# Swapping side chains on a nanobody against fibrinogen-like protein 1

The target was fibrinogen-like protein 1 from *Drosophila bipectinata*, possibly just one domain of it: MQLPGSDPLKVVCLSDSELGSGWLMIYRKHYNSPKLNRTYEDFDSGFGDLGTDSIPYYFIGLNRLHILTSGMAHEVILTTFPLGRRRCEHFVIGDRREGFKVKSIANCTGDDIWLSPKQGSKFSTFDQDEDGVPGRNLVKEEGFGWWFDPDMSRISHESDHIGVFIRRTG

Its binding site combined strands and loops. Leu14, Leu19, Trp23 and Phe165 formed a hydrophobic patch beside the charged Asp16 and Arg85. The site also took in the stretch from Thr79 to Gly84, along with Arg28, His30, Tyr31 and His161.

The starting binder was a 116-residue nanobody: QVQLVESGGGLVRTGGSLRLSCAASGSNLEIYAVKWYRQAPGLQREWIATIYFRRPIEYASSVEGRFTGSRENEETVYLYLNNLEPEDTAVYYCEVIAGPFRNSYWGQGTQVTVSS

Numbering runs sequentially along each chain, without an antibody scheme. Every structure and binding outcome here came from prediction, not measurement.

## Tyr52→Met and Asn103→His

The first candidate, with Tyr52→Met in CDR2 and Asn103→His in CDR3, ranked worse than the start. Tyr52 had rested on the target's Pro82 and Leu83, while Asn103 hydrogen-bonded to its Asp16 and Arg85. No reliable pose emerged to show which swap mattered.

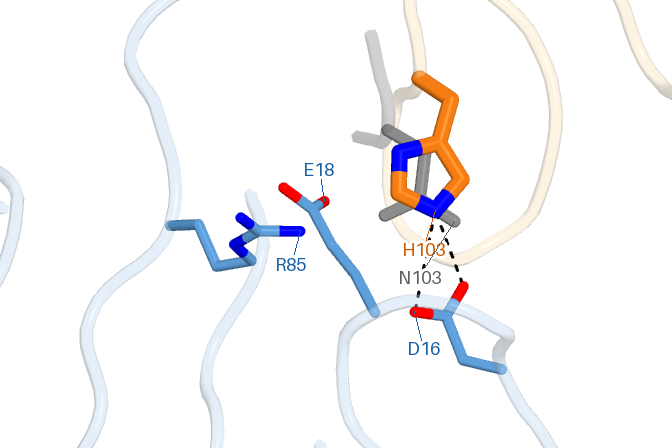
Asn103→His near the target's Asp16, Glu18 and Arg85, with the old side chain gray, the new one orange and target residues blue. Here and below, any dashes link polar atoms that lie close in one sampled model; some don't hold up in repeat predictions, and the text doesn't count them.

## Arg54→His

Arg54→His in CDR2 was predicted to boost binding and was kept. Arginine had hydrogen-bonded to the target's Tyr31 and leaned on both it and Phe81; histidine only packed against Tyr31. A compact ring may suit that aromatic neighbor, though the contacts alone did not explain the gain.

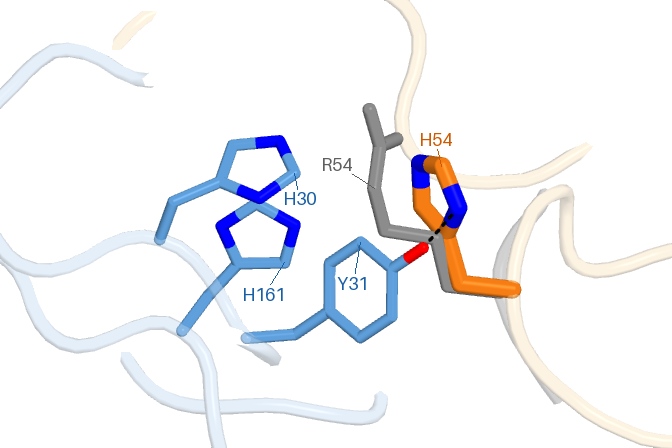
Arg54→His near the target's His30, Tyr31 and His161, with the old binder laid onto the new pose.

## Pro100→Phe and Ser104→Arg

Two CDR3 swaps, Pro100→Phe and Ser104→Arg, left the ranking about level and were not retained. Phenylalanine kept proline's contacts with the target's Leu14 and Phe165 and also reached Met25 and Arg28. Arg104 grazed the target's Leu83, where serine had made no lasting contact. The extra reach brought no evident benefit.

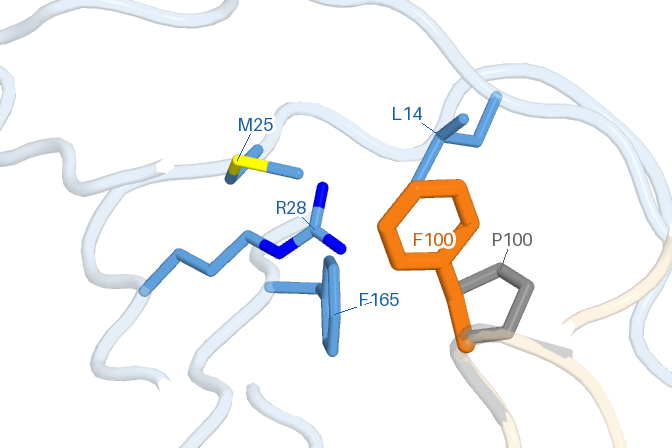
Pro100→Phe beside the target's Leu14, Met25, Arg28 and Phe165.

## Tyr32→His and Arg102→Phe

With Tyr32→His in CDR1 and Arg102→Phe in CDR3, the candidate came out ahead in the prediction and became the best design so far. His32 lay against the target's His161, as tyrosine had. Arg102 had packed on the target's Thr79, whereas phenylalanine also covered Thr80, Leu83 and Gly84. The binder's Pro100 gained a backbone hydrogen bond to Thr79. An uncharged ring plausibly fitted this stretch better, although neither swap was tested alone.

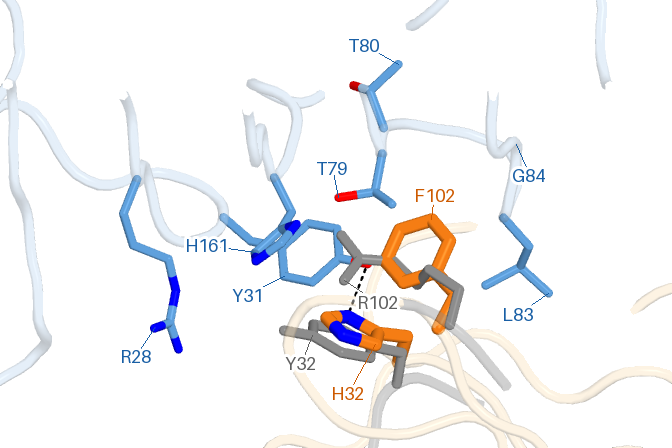
Arg102→Phe and Tyr32→His with the target's Tyr31, Thr79, Thr80, Leu83, Gly84 and His161.

## Phe102→Met and Asn103→Trp

Phe102→Met and Asn103→Trp, both in CDR3, ranked about the same as the best design so far, which stayed in place. Methionine covered similar ground on the target, trading Gly84 for His161 and adding a backbone hydrogen bond to Arg85. Tryptophan preserved the hydrogen bond to the target's Asp16 and spread over Glu18, Leu19 and Arg85. Meanwhile, the binder's Ala33 and Tyr52 lost touch with Leu83, perhaps offsetting those gains.

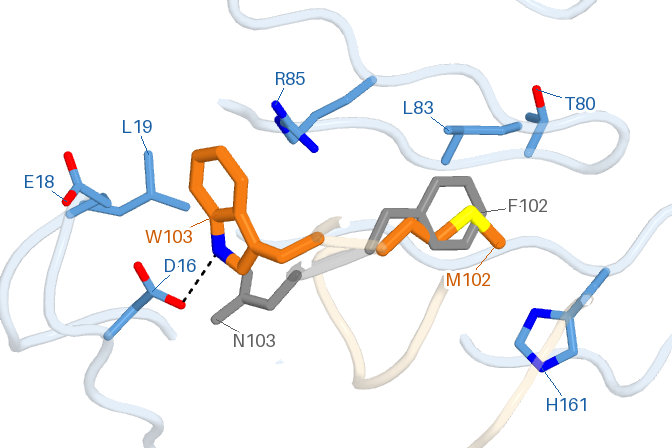
Phe102→Met and Asn103→Trp among the target's Asp16, Glu18, Leu19, Thr80, Leu83, Arg85 and His161.

## His32→Gln and Phe101→Gln

The pairing of His32→Gln in CDR1 and Phe101→Gln in CDR3 ranked worse. Gln32 left the target's His161 and hydrogen-bonded to its Tyr31. Phe101 had filled the target's hydrophobic patch; glutamine still met Leu14, Leu19 and Phe165 but lost Trp23 and Asp16. Placing a polar amide among nonpolar groups was a likely cost.

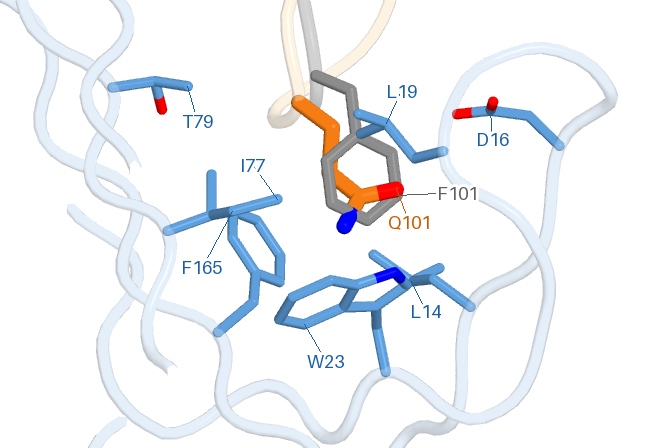
Phe101→Gln by the target's Leu14, Asp16, Leu19, Trp23 and Phe165.

## Phe101→His and Phe102→Thr

Making Phe101→His and Phe102→Thr together in CDR3 was predicted to diminish binding sharply, and the pose became uncertain. The two phenylalanines had covered the hydrophobic patch and the target's Thr79–Gly84 stretch. Smaller, more polar side chains probably served those surfaces poorly.

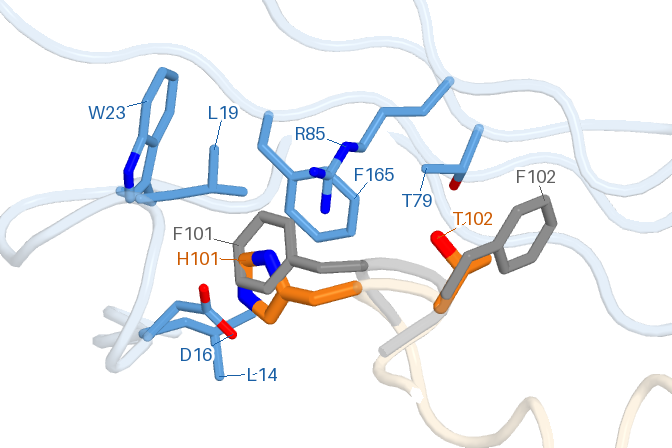
Phe101→His and Phe102→Thr laid onto the earlier design's pose, near the target's Leu14, Trp23, Thr79, Arg85 and Phe165.

## His32→Asn and Phe102→Tyr

His32→Asn in CDR1 with Phe102→Tyr in CDR3 came out behind in the prediction. Asparagine gave up the target's His161 and only brushed Phe81 and Leu83. Tyrosine retained phenylalanine's packing and added a hydrogen bond to the target's Phe81 backbone. That made position 32 the likelier cause, though burying a hydroxyl can also carry a cost.

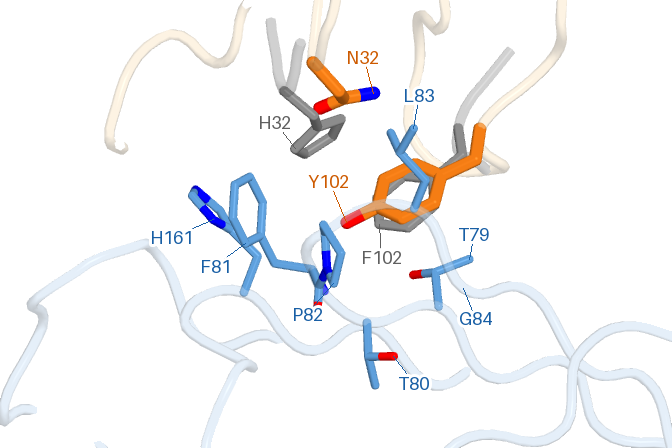
Phe102→Tyr and His32→Asn around the target's Thr79, Thr80, Phe81, Leu83, Gly84 and His161.

## His32→Tyr and Pro100→Phe

The prediction hardly moved with His32→Tyr in CDR1 and Pro100→Phe in CDR3, and neither was adopted. Either ring at 32 lay on the target's His161. Phe100 again reached the target's Met25 and Arg28, but lacked proline's backbone hydrogen bond to Thr79. Since restoring Tyr32 had no apparent cost here, Phe102 may have supplied most of the earlier gain.

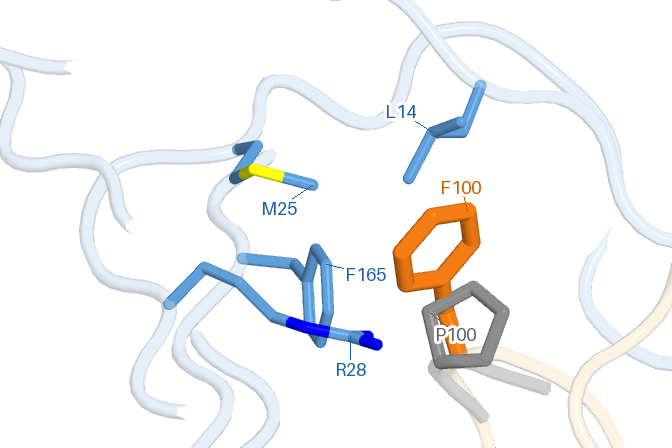
Pro100→Phe against the target's Leu14, Met25, Arg28 and Phe165.

## Phe101→Tyr

On its own, Phe101→Tyr in CDR3 ranked far worse and gave no dependable pose. The only addition was a hydroxyl, on a ring that had nestled among the target's Leu14, Leu19, Trp23 and Phe165. The patch presumably lacked either room or a hydrogen-bond partner for it.

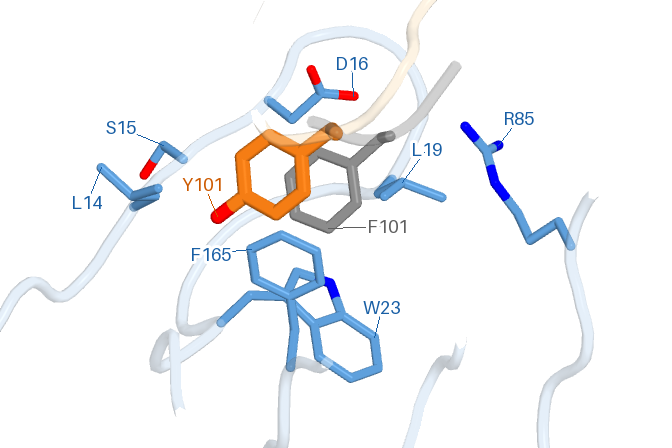
Phe101→Tyr amid the target's Leu14, Asp16, Leu19, Trp23 and Phe165.

## Ile57→Pro and Phe101→Ile

A candidate carrying Ile57→Pro in CDR2 and Phe101→Ile in CDR3 ranked better, and both swaps went forward. Position 57 made no consistent target contact before or after. Ile101 lost the target's Asp16 but kept Leu14, Leu19, Trp23, Phe165 and the backbone hydrogen bond to Arg85, so the patch apparently accepted nonpolar bulk without a ring. Elsewhere, the binder's Glu30, His32 and Tyr52 gained contacts with the target's His30, Tyr31 and Pro82, respectively. Proline might have contributed by stiffening CDR2.

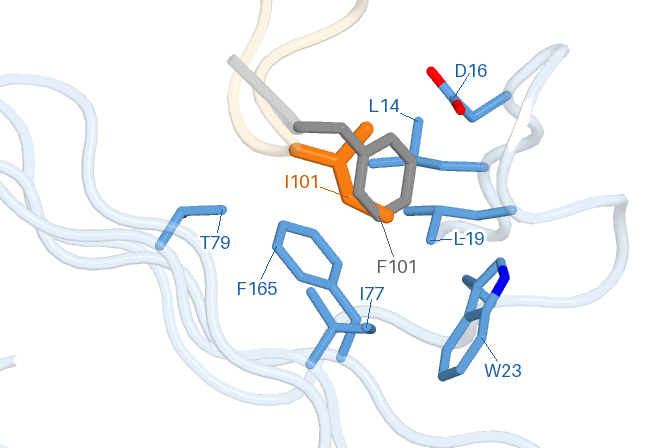
Phe101→Ile with the target's Leu14, Asp16, Leu19, Trp23 and Phe165.

## His32→Ser and Phe102→Val

His32→Ser in CDR1 plus Phe102→Val in CDR3 fell far behind in the prediction, with no trustworthy pose. His32 had by now bridged the target's Tyr31 and His161, while Phe102 spanned Thr79, Thr80, Leu83, Gly84 and His161. Both replacements were probably too short to do the same.

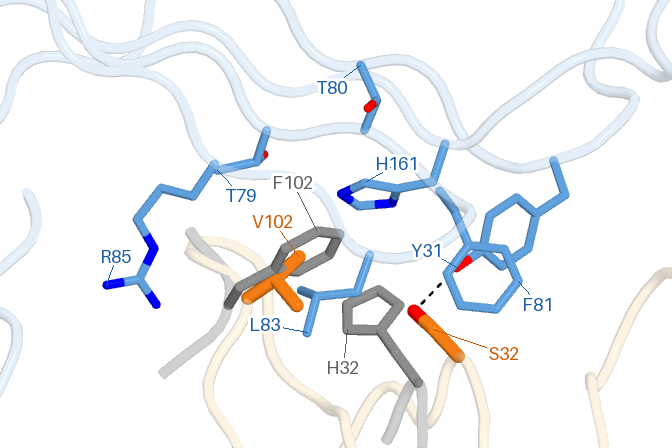
Phe102→Val and His32→Ser near the target's Tyr31, Thr79, Thr80, Leu83 and His161.

## Tyr52→Ile and Pro100→Tyr

Tyr52→Ile in CDR2 and Pro100→Tyr in CDR3 together ranked much worse, and the binder could not be placed reliably. Tyr52 had covered the target's Pro82 and Leu83. Pro100 had met its Arg28 and Phe165, with backbone hydrogen bonds to Thr79 and His161. Because phenylalanine had been tolerated at 100, the new hydroxyl or the lost ring at 52 seemed likelier causes than bulk alone.

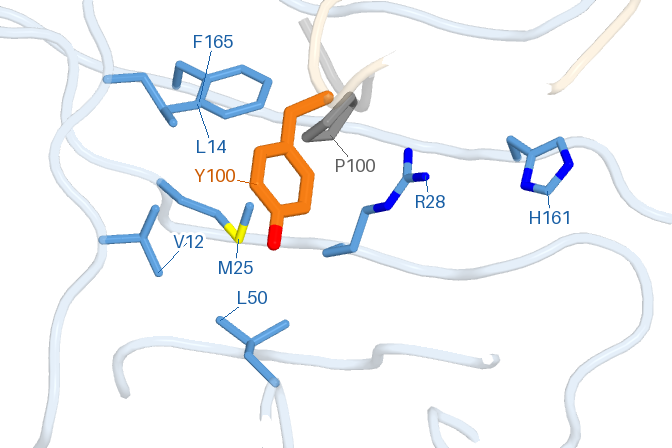
Pro100→Tyr near the target's Leu14, Met25, Arg28, His161 and Phe165.

## Arg55→Lys and Pro100→Arg

Predicted binding dropped steeply with Arg55→Lys in CDR2 and Pro100→Arg in CDR3, and no clear pose remained. Arg55 had leaned on the target's Phe81, and lysine preserved its charge. Arg100 was the more drastic change, potentially bringing a positive charge close to the target's Arg28 and nonpolar Phe165.

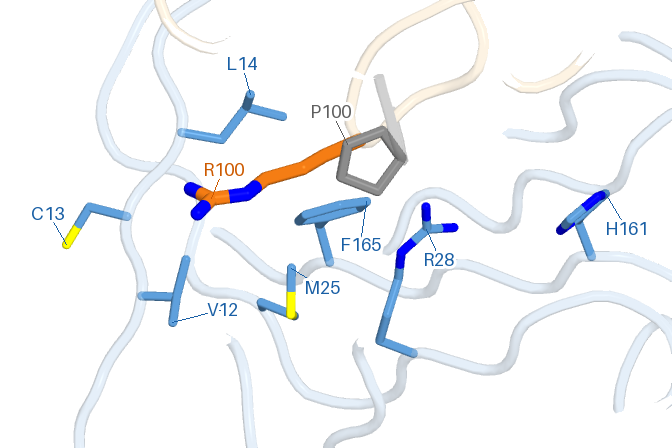
Pro100→Arg by the target's Leu14, Met25, Arg28, His161 and Phe165.

## His32→Asp

The single CDR1 swap His32→Asp ranked worse. Histidine had hydrogen-bonded to the target's Tyr31 and packed against both Tyr31 and His161, whereas aspartate only skimmed Leu83 and His161. A short, charged side chain seemed a poor substitute for a ring between aromatic neighbors.

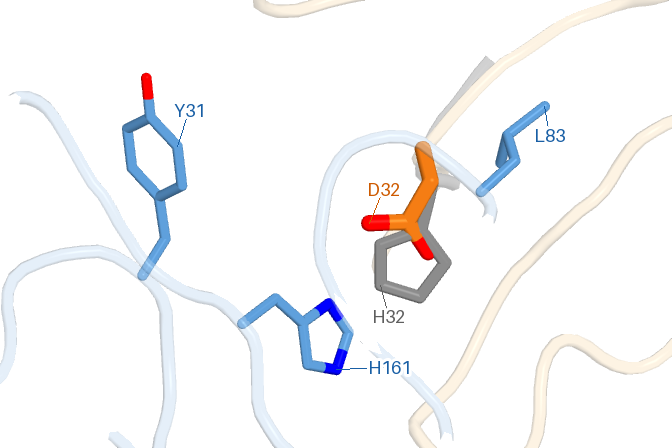
His32→Asp beside the target's Tyr31, Leu83 and His161.

## Glu30→His and Arg55→Tyr

Glu30→His in CDR1 and Arg55→Tyr in CDR2 came out ahead in the prediction, making a new best design so far. The binder's Glu30 had formed a salt bridge with the target's Arg28 and a hydrogen bond with the target's His30; its replacement rested on Pro56 instead. Tyr55 took over arginine's contact with the target's Phe81, and the binder's Pro100 regained Leu14. Ring-on-ring packing may have outweighed the lost polar bonds, but the swaps were not separated.

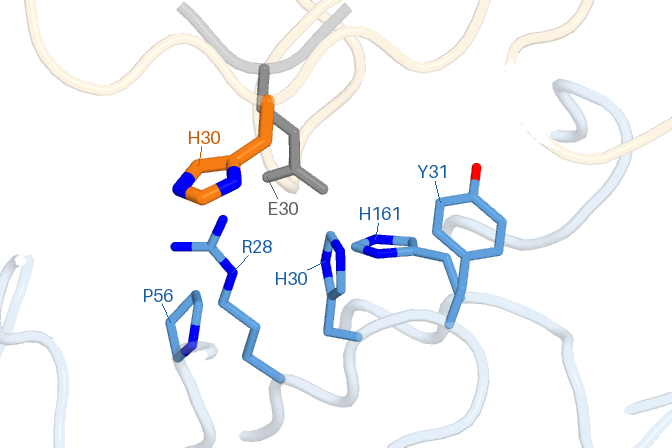
Glu30→His near the target's Arg28, His30, Tyr31, Pro56 and His161.

## His32→Ile and Pro100→Val

With His32→Ile in CDR1 and Pro100→Val in CDR3, the candidate ranked far worse and had no convincing pose. Isoleucine could not supply histidine's hydrogen bond to the target's Tyr31. Valine, branched close to the backbone, may have disturbed a loop that had held proline against the target's Leu14, Arg28 and Phe165.

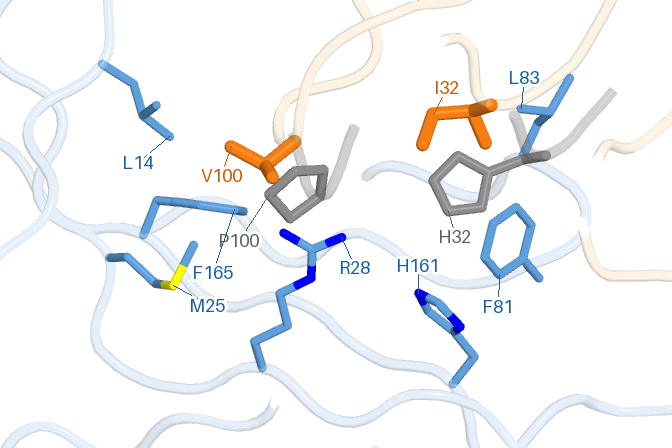
Pro100→Val and His32→Ile among the target's Leu14, Arg28, Phe81, Leu83, His161 and Phe165.

## What this target wants from a binder

The best design overall carried Glu30→His, Tyr32→His, Arg54→His, Arg55→Tyr, Ile57→Pro, Phe101→Ile and Arg102→Phe. It ranked far better than the start, with a moderately confident predicted interface.

Its sequence was: QVQLVESGGGLVRTGGSLRLSCAASGSNLHIHAVKWYRQAPGLQREWIATIYFHYPPEYASSVEGRFTGSRENEETVYLYLNNLEPEDTAVYYCEVIAGPIFNSYWGQGTQVTVSS

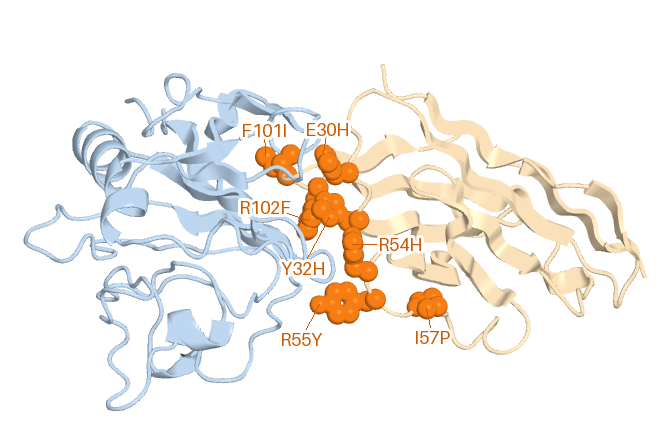
The final complex, with the target pale blue, the binder pale orange and side chains differing from the start as orange spheres.

The predictions favored an interface centered on CDR3. Binder position 101 suited a nonpolar side chain, isoleucine or phenylalanine, against the target's Leu14, Leu19, Trp23 and Phe165. Position 102 suited a large, uncharged one, phenylalanine or methionine, across Thr79, Thr80 and Leu83. Proline or phenylalanine served at 100, and a hydrogen-bond donor at 103 met the target's Asp16.

In the other loops, the predictions leaned toward rings: histidine or tyrosine at 32 against the target's His161, Tyr52 on Pro82 and Leu83, His54 on Tyr31, and, more tentatively, Tyr55 on Phe81 and the binder's His30 on Pro56.

The clearest things to avoid were tyrosine at 101 and aspartate at 32, each tested alone. Paired swaps also cautioned against other polar residues at 101, short ones at 102, losing the ring at 32 or 52, and tyrosine, arginine or valine at 100.